The site on this actinomycete NIPSNAP domain-containing protein posed a problem of mixed chemistry. A binder had to cover aromatic and aliphatic side chains on the target's helices while accommodating the charges and polar groups around them. The starting design was a three-helix minibinder of 89 residues.

Target sequence: MLLEIRRYTIVTGKRDEFIAWFESDVLPVMEAAGMRIVGQFVSDDDPDAFFYLRSFADTDERGRQYAAVYGSDLWKTTLAPYALALETDARVEVVTPTAGSALR

Starting design: SIEDVLTEEQKKKYGLPKENFDYMDRDEQINLVILIIGLLSKMYIEDAKELKETPKGNKKKRKELIKNMRGASDFITALSKILKYLESQ

Predicted starting complex, target first:
Amino acid sequence: MLLEIRRYTIVTGKRDEFIAWFESDVLPVMEAAGMRIVGQFVSDDDPDAFFYLRSFADTDERGRQYAAVYGSDLWKTTLAPYALALETDARVEVVTPTAGSALR
Amino acid sequence: SIEDVLTEEQKKKYGLPKENFDYMDRDEQINLVILIIGLLSKMYIEDAKELKETPKGNKKKRKELIKNMRGASDFITALSKILKYLESQ
């Protein structure tokens, strides 16, 4: 299993608007491609920070599902411009579970 | 590459995630950059109108609007460099 931990800083004052759009317009596209979205979260300390986590079985599955989402016309022409206009920072870590991890 | 036309500070602050560009040809990348600039310009104008209507005593809201307007302007500048690079290819 690979887990992607994605942290975004959203334009100040627009985080709720971004989340509503993400859950309405982005999440279904990712799930239709077979992506497993573990969850979406807000930071308690940073009112502009939004997180979401997604998992993949391996790098081959990640590659196929990336192509299905980011190669789509909907993503390229509609989803990407709006996302990139509102995301002032993006940080991604790809992590693997330790031997004792309950999440595997 | 696109990253070559940005300063290190611009790369750090305005990182364009690789996945948004890896699946696009040059014309699609140009179109994406133009669309982002258009959205940022609209947001800037809306913030400027709101700033004009926000009482000077509401310092928190005015500071937020000014911060967001500066952020949009800075990002448009970086995107304009990317656009010039893409058009030269």

All structures were predicted, and the binding outcomes were computed from them rather than measured. Each mutant was made from the best design so far, termed the template, and compared with it. Mutations always refer to the binder.

The predicted binding of K12R+E19A+Y23W+N68D was severely impaired. Glu19 had paired with target Arg6, Tyr23 had rested against the target helix spanning Tyr66 to Gly71, and Asn68 had hydrogen-bonded to the backbone of target Thr12. No reliable pose emerged, so the damage could not be localized.

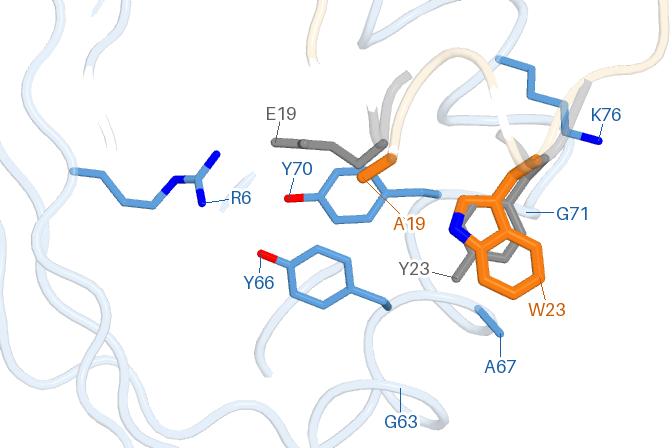
Y23W and E19A near target Arg6, Tyr66 and Tyr70, with old side chains gray, new ones orange and target residues blue. Dashes in these pictures mark polar contacts in a single prediction; the discussion ignores those that don't recur across predictions.

Q10E+N20D+Q29M+D74N was predicted to associate more readily and became the template. Of these positions, only 20 touched the target consistently, Asp retaining the hydrogen bond to target Trp75 but not the packing on Leu84. Binder Lys18 now met that leucine, while Glu19 left target Tyr66 and Tyr70. These shifts did not clearly explain the gain.

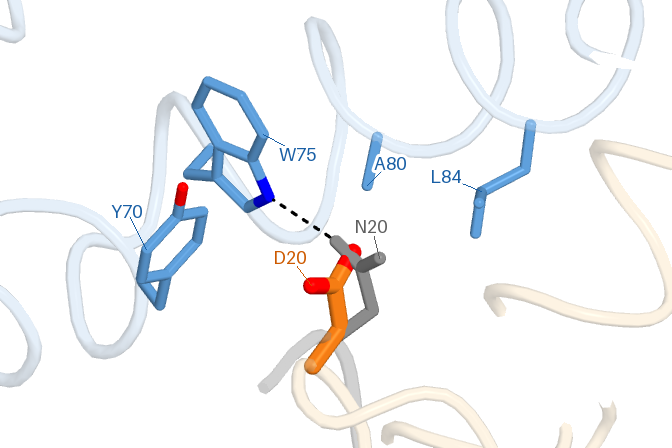
N20D beside target Trp75 and Leu84.

K13R+E64F was probably a worse binder, according to the model. Arg13, like the lysine, only grazed target Thr88 and Asp89, while Phe64 extended its contact from target Thr12 to Gly13. An aromatic ring may have suited this polar loop poorly.

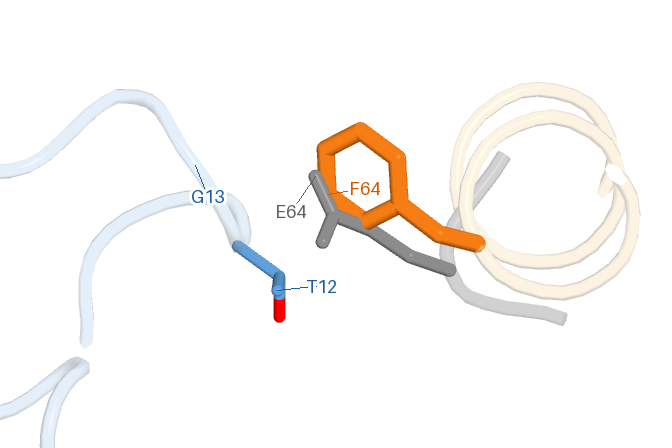
E64F beside target Thr12 and Gly13.

K18R+L32I+E64D+K67P was computed to destabilize the complex greatly. Arg18 gained a salt bridge to target Glu87, but Ile32 no longer reached target Leu84, and Pro67 gave up the hydrogen bond to target Thr12. Proline may also have distorted the third helix, where Asn68 lost contact with target Val11.

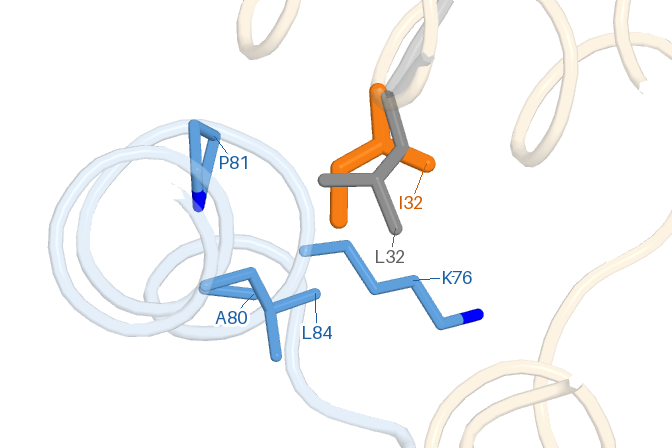
L32I near target Ala80, Pro81 and Leu84.

Predicted binding was essentially unchanged in D20E+Y23E+L40M+F75Y. Glu20 kept the bond to target Trp75, Met40 still covered target Ala85, and Tyr75 bonded to the backbone of target Leu84. Glu23 lost target Tyr66 but preserved the tyrosine's other contacts, suggesting that a ring was dispensable in this combination.

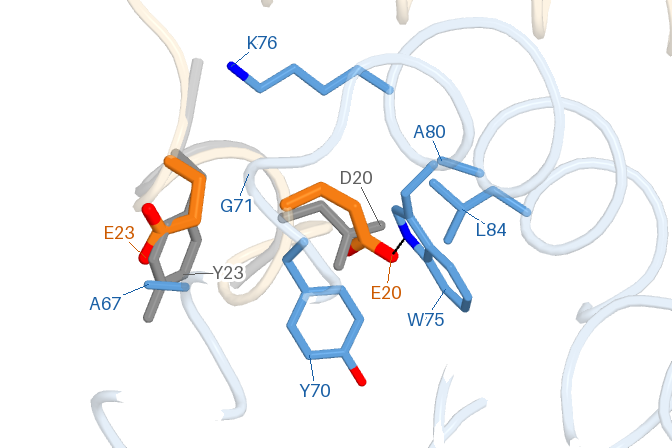
Y23E and D20E near target Tyr70, Trp75 and Lys76.

E19K+L35R was expected to associate as readily as the template. Lys19 replaced the salt bridge to target Arg6 with a meeting of like charges, but packed against target Tyr66 and Tyr70. Arg35 stayed on target Pro81 and bonded to the Thr77 backbone. Either the bridge mattered little or these additions offset its loss.

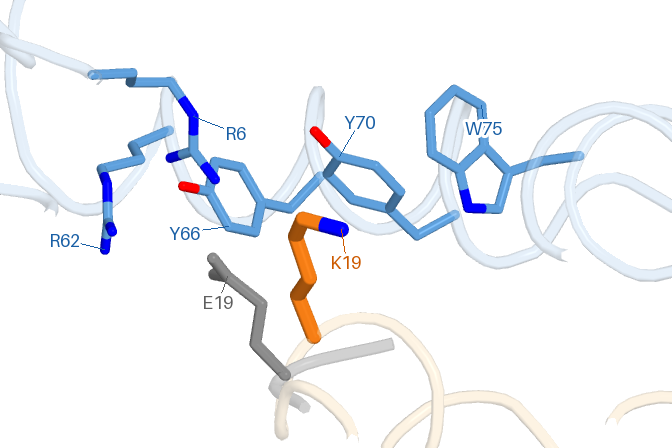
E19K near target Arg6, Tyr66 and Tyr70.

The model marked E19Q+D20Y+N68D+F75V as a much poorer binder. Gln19 exchanged its predecessor's salt bridge for contacts with the target tyrosines, and Tyr20 packed broadly but lost the bond to target Trp75. Asp68 left target Val11, and binder Lys67 released target Thr12. Added packing apparently could not replace the original polar contacts.

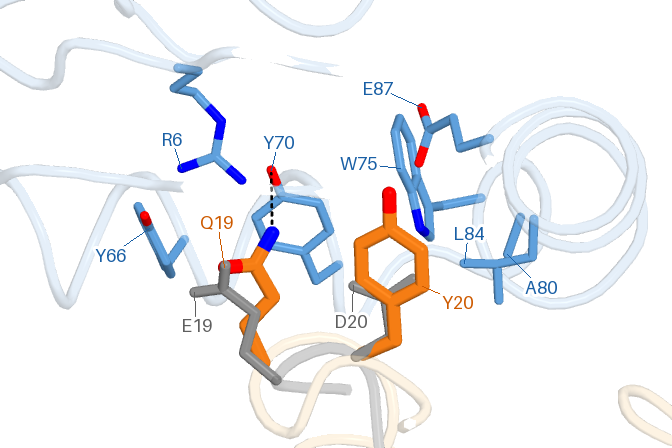
D20Y and E19Q near target Arg6, Tyr70 and Trp75.

D22E+E28D left the computed stability of the complex unaltered. Position 22 made no lasting contact, and the shorter Asp28 kept the salt bridge to target Lys76 without packing against it. Charge seemed more important there than length.

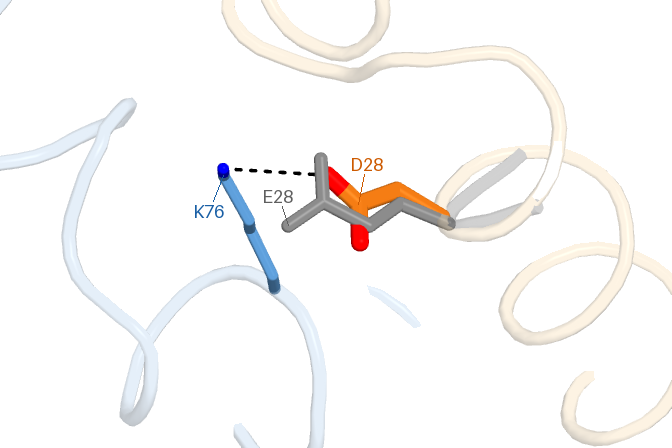
E28D beside target Lys76.

In Y23I+N68S, predicted binding fell sharply. Ile23 retained only target Tyr70 and Gly71, losing the backbone-mediated bond to Lys76. Ser68 scarcely reached target Val11, and both it and Lys67 lacked their bonds to target Thr12. Separate ends of the interface had thus loosened together.

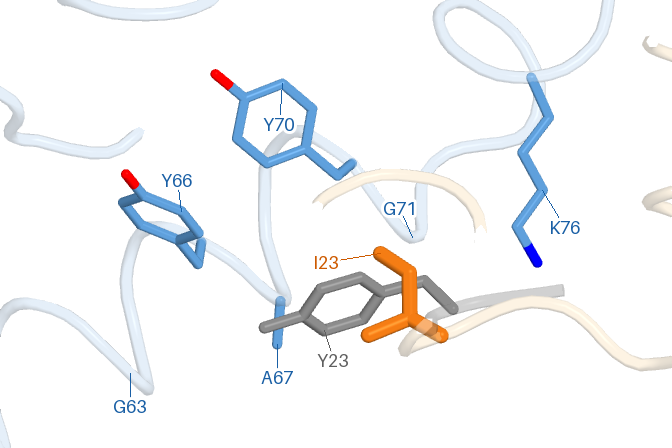
Y23I near target Tyr66, Ala67, Tyr70 and Gly71.

E28L+L35F was predicted to associate far less readily, and no dependable pose was obtained. Leucine could not form the salt bridge with target Lys76, and phenylalanine added bulk where Leu35 had met target Pro81. Either might have been responsible.

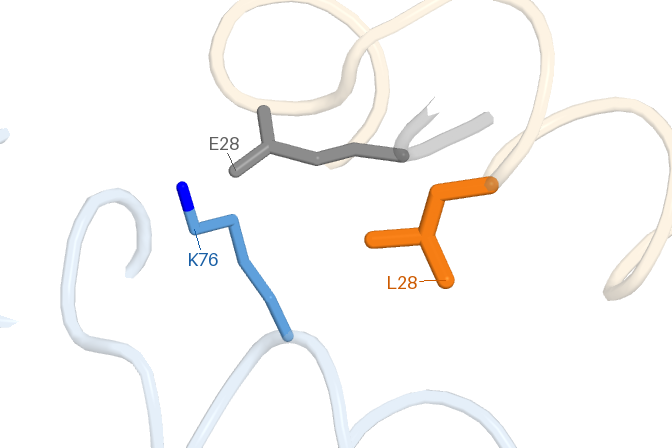
E28L beside target Lys76.

P17V+E87L was probably a better binder by prediction, and it became the template. Val17 packed on target Leu84, which Pro17 had not steadily touched in the previous template, whereas Leu87 stayed clear of the interface. Binder Leu16 gained contacts with target Thr88 and Asp89, and Lys13 bonded to the Thr88 backbone. Removing proline may have let the first helix settle against this strand, although neither mutation was tested alone.

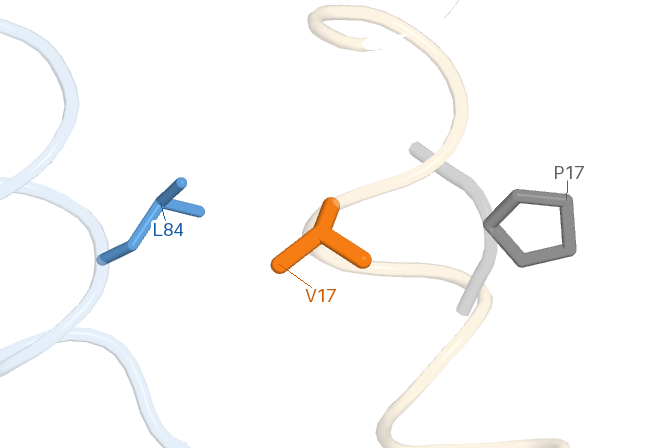
P17V beside target Leu84, with the old binder superposed on the new pose.

L16F+D20E+L35E+L40P strongly destabilized the modelled complex. Phe16 shifted off target Thr88, Glu20 failed to bond to target Trp75, and Pro40 lost target Ala85, while Glu35 remained on target Pro81. Since Glu20 had been tolerated earlier, a proline within the second helix or crowding at position 16 seemed likelier causes.

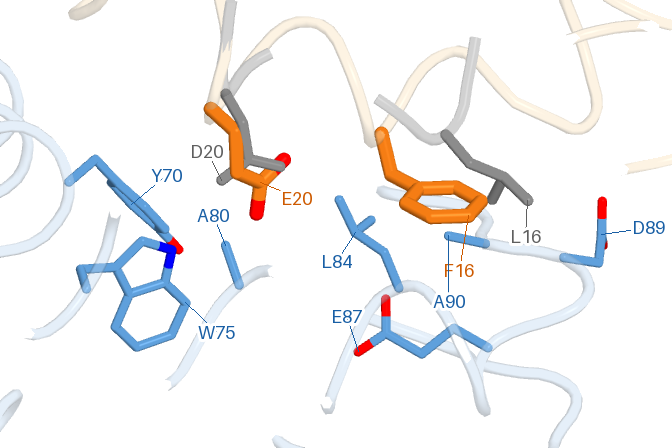
L16F and D20E near target Trp75, Leu84 and Ala90.

Predicted binding held steady with L35A+I36T. Ala35 still touched target Pro81, and Thr36 kept Leu84 while losing Pro81. New packing by binder Leu39, Met43 and Phe75 along the same target helix may have compensated for the smaller side chains.

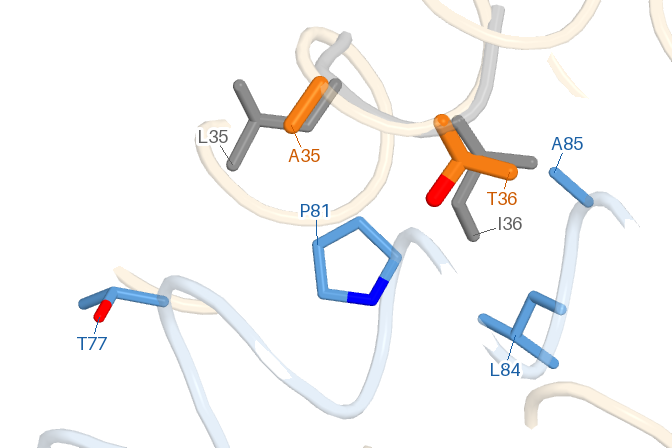
I36T and L35A near target Pro81 and Leu84.

K13L+L39R was computed to associate about as readily as the template. Leu13 forfeited the bond to target Thr88, while Arg39 kept target Pro81 and Ala85 and added Tyr82. The aliphatic portion of arginine presumably stood in for leucine.

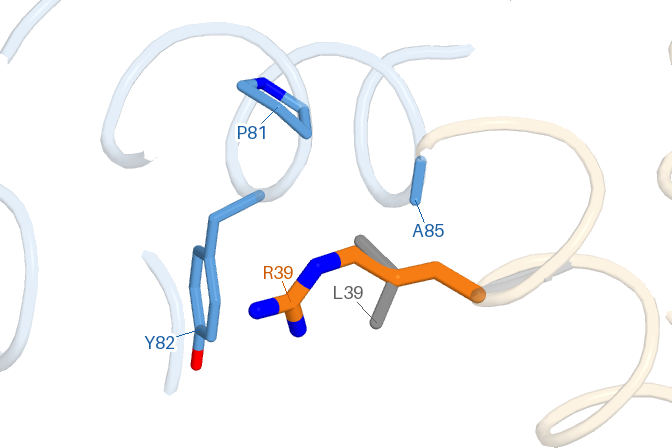
L39R near target Pro81, Tyr82 and Ala85.

L16F+L35F+K67L+F75D emerged from the calculation as a weaker binder. Phe16 kept only target Ala90, and Leu67 lost both the bond to target Thr12 and the template's salt bridge to target Asp48. Phe35 still met target Pro81, and Asp75 made no stable contact. Phenylalanine again appeared to fit the strand less well than Leu16.

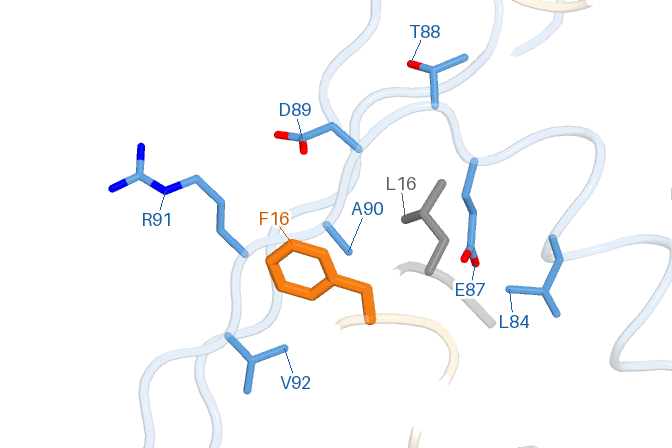
L16F near target Thr88, Asp89 and Ala90.

K13E+L16V+M24F+L39Q was predicted to destabilize the complex. Glu13 and Val16 both disengaged from the target strand, the former possibly repelled by target Asp89 and the latter probably too short. Phe24 remained on target Lys76, while Gln39 traded target Pro81 for Tyr82.

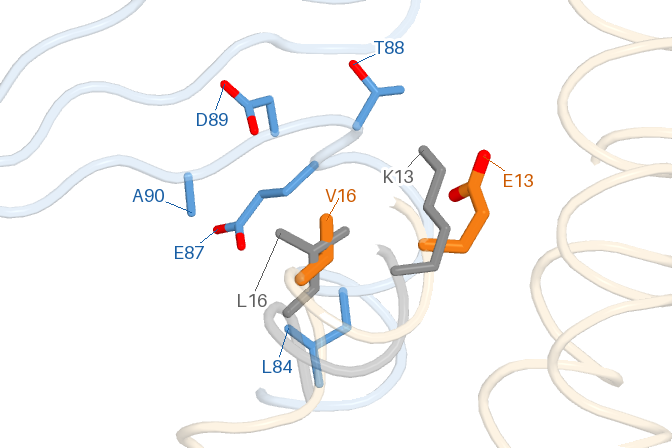
L16V and K13E near target Thr88, Asp89 and Ala90.

Modelled binding was little changed by K13R+L35E+L39V+K67R. Arg13 bonded to the backbone of target Ala85 instead of Thr88, and Glu35 and Val39 preserved the leucines' contacts. Arg67 lost target Thr12 and Asp48, implying that those interactions were not indispensable.

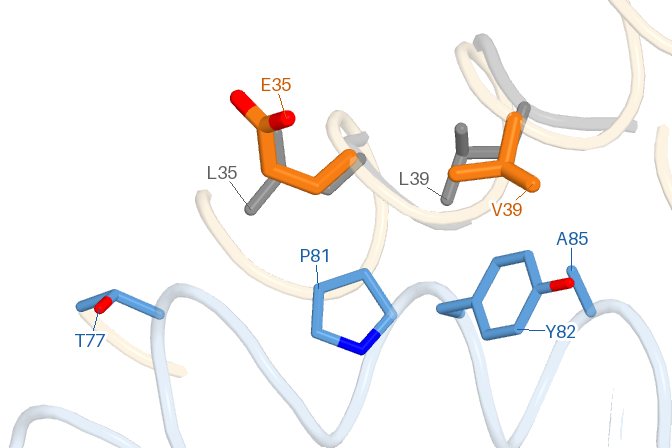
L39V and L35E near target Pro81 and Ala85.

L35K+I36T was expected to associate much as the template did. Lys35 lay on target Pro81 and bonded to the Thr77 backbone, while Thr36 again retained only target Leu84. Both positions evidently tolerated polar side chains.

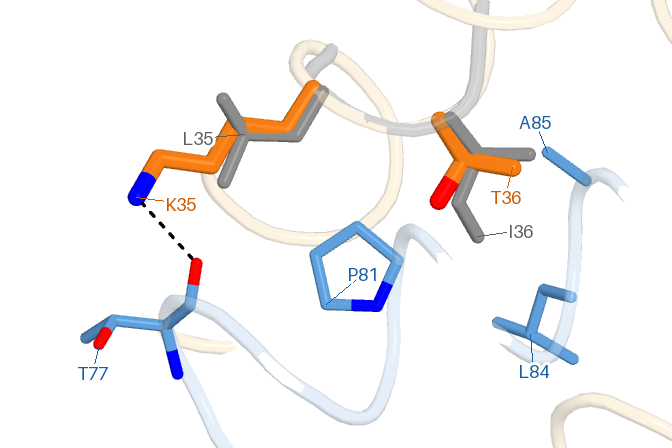
I36T and L35K near target Thr77, Pro81 and Leu84.

The best design overall therefore combined Q10E+N20D+Q29M+D74N with P17V+E87L. It had a confidently modelled interface and was predicted to bind far better than the starting design.

Final design: SIEDVLTEEEKKKYGLVKEDFDYMDRDEMINLVILIIGLLSKMYIEDAKELKETPKGNKKKRKELIKNMRGASNFITALSKILKYLLSQ

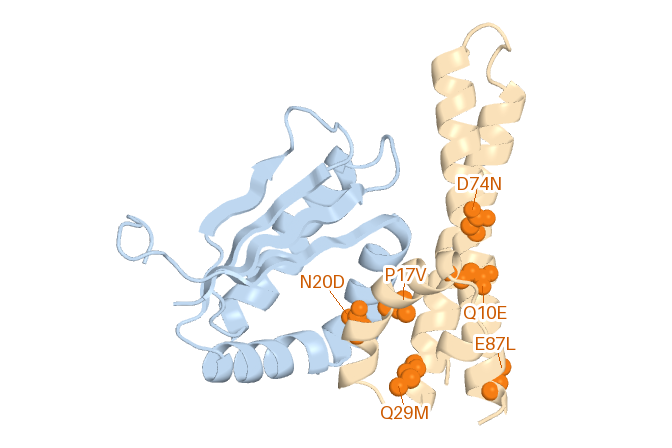
The final complex, with the target pale blue, the binder pale orange and side chains differing from the start as orange spheres.

Taken together, the predictions favored a nonpolar center flanked by polar contacts, although the combined mutations left individual contributions uncertain. Binder Val17 and Leu32 covered target Leu84, and Leu16 fitted the adjoining strand, where both larger and smaller replacements accompanied losses. The favored polar partners were Asp20 for target Trp75, an acid at position 28 for target Lys76, and Asn68 for the backbone of target Thr12. Every mutant that replaced Asn68 fared much worse. Position 23 accepted tyrosine or glutamate against the helix bearing target Tyr70, whereas positions 35, 36 and 39 tolerated several smaller or polar side chains. The predictions argued against proline in the contacting helices and against phenylalanine at positions 16, 35 and 64, and added contacts did not by themselves signal a better design.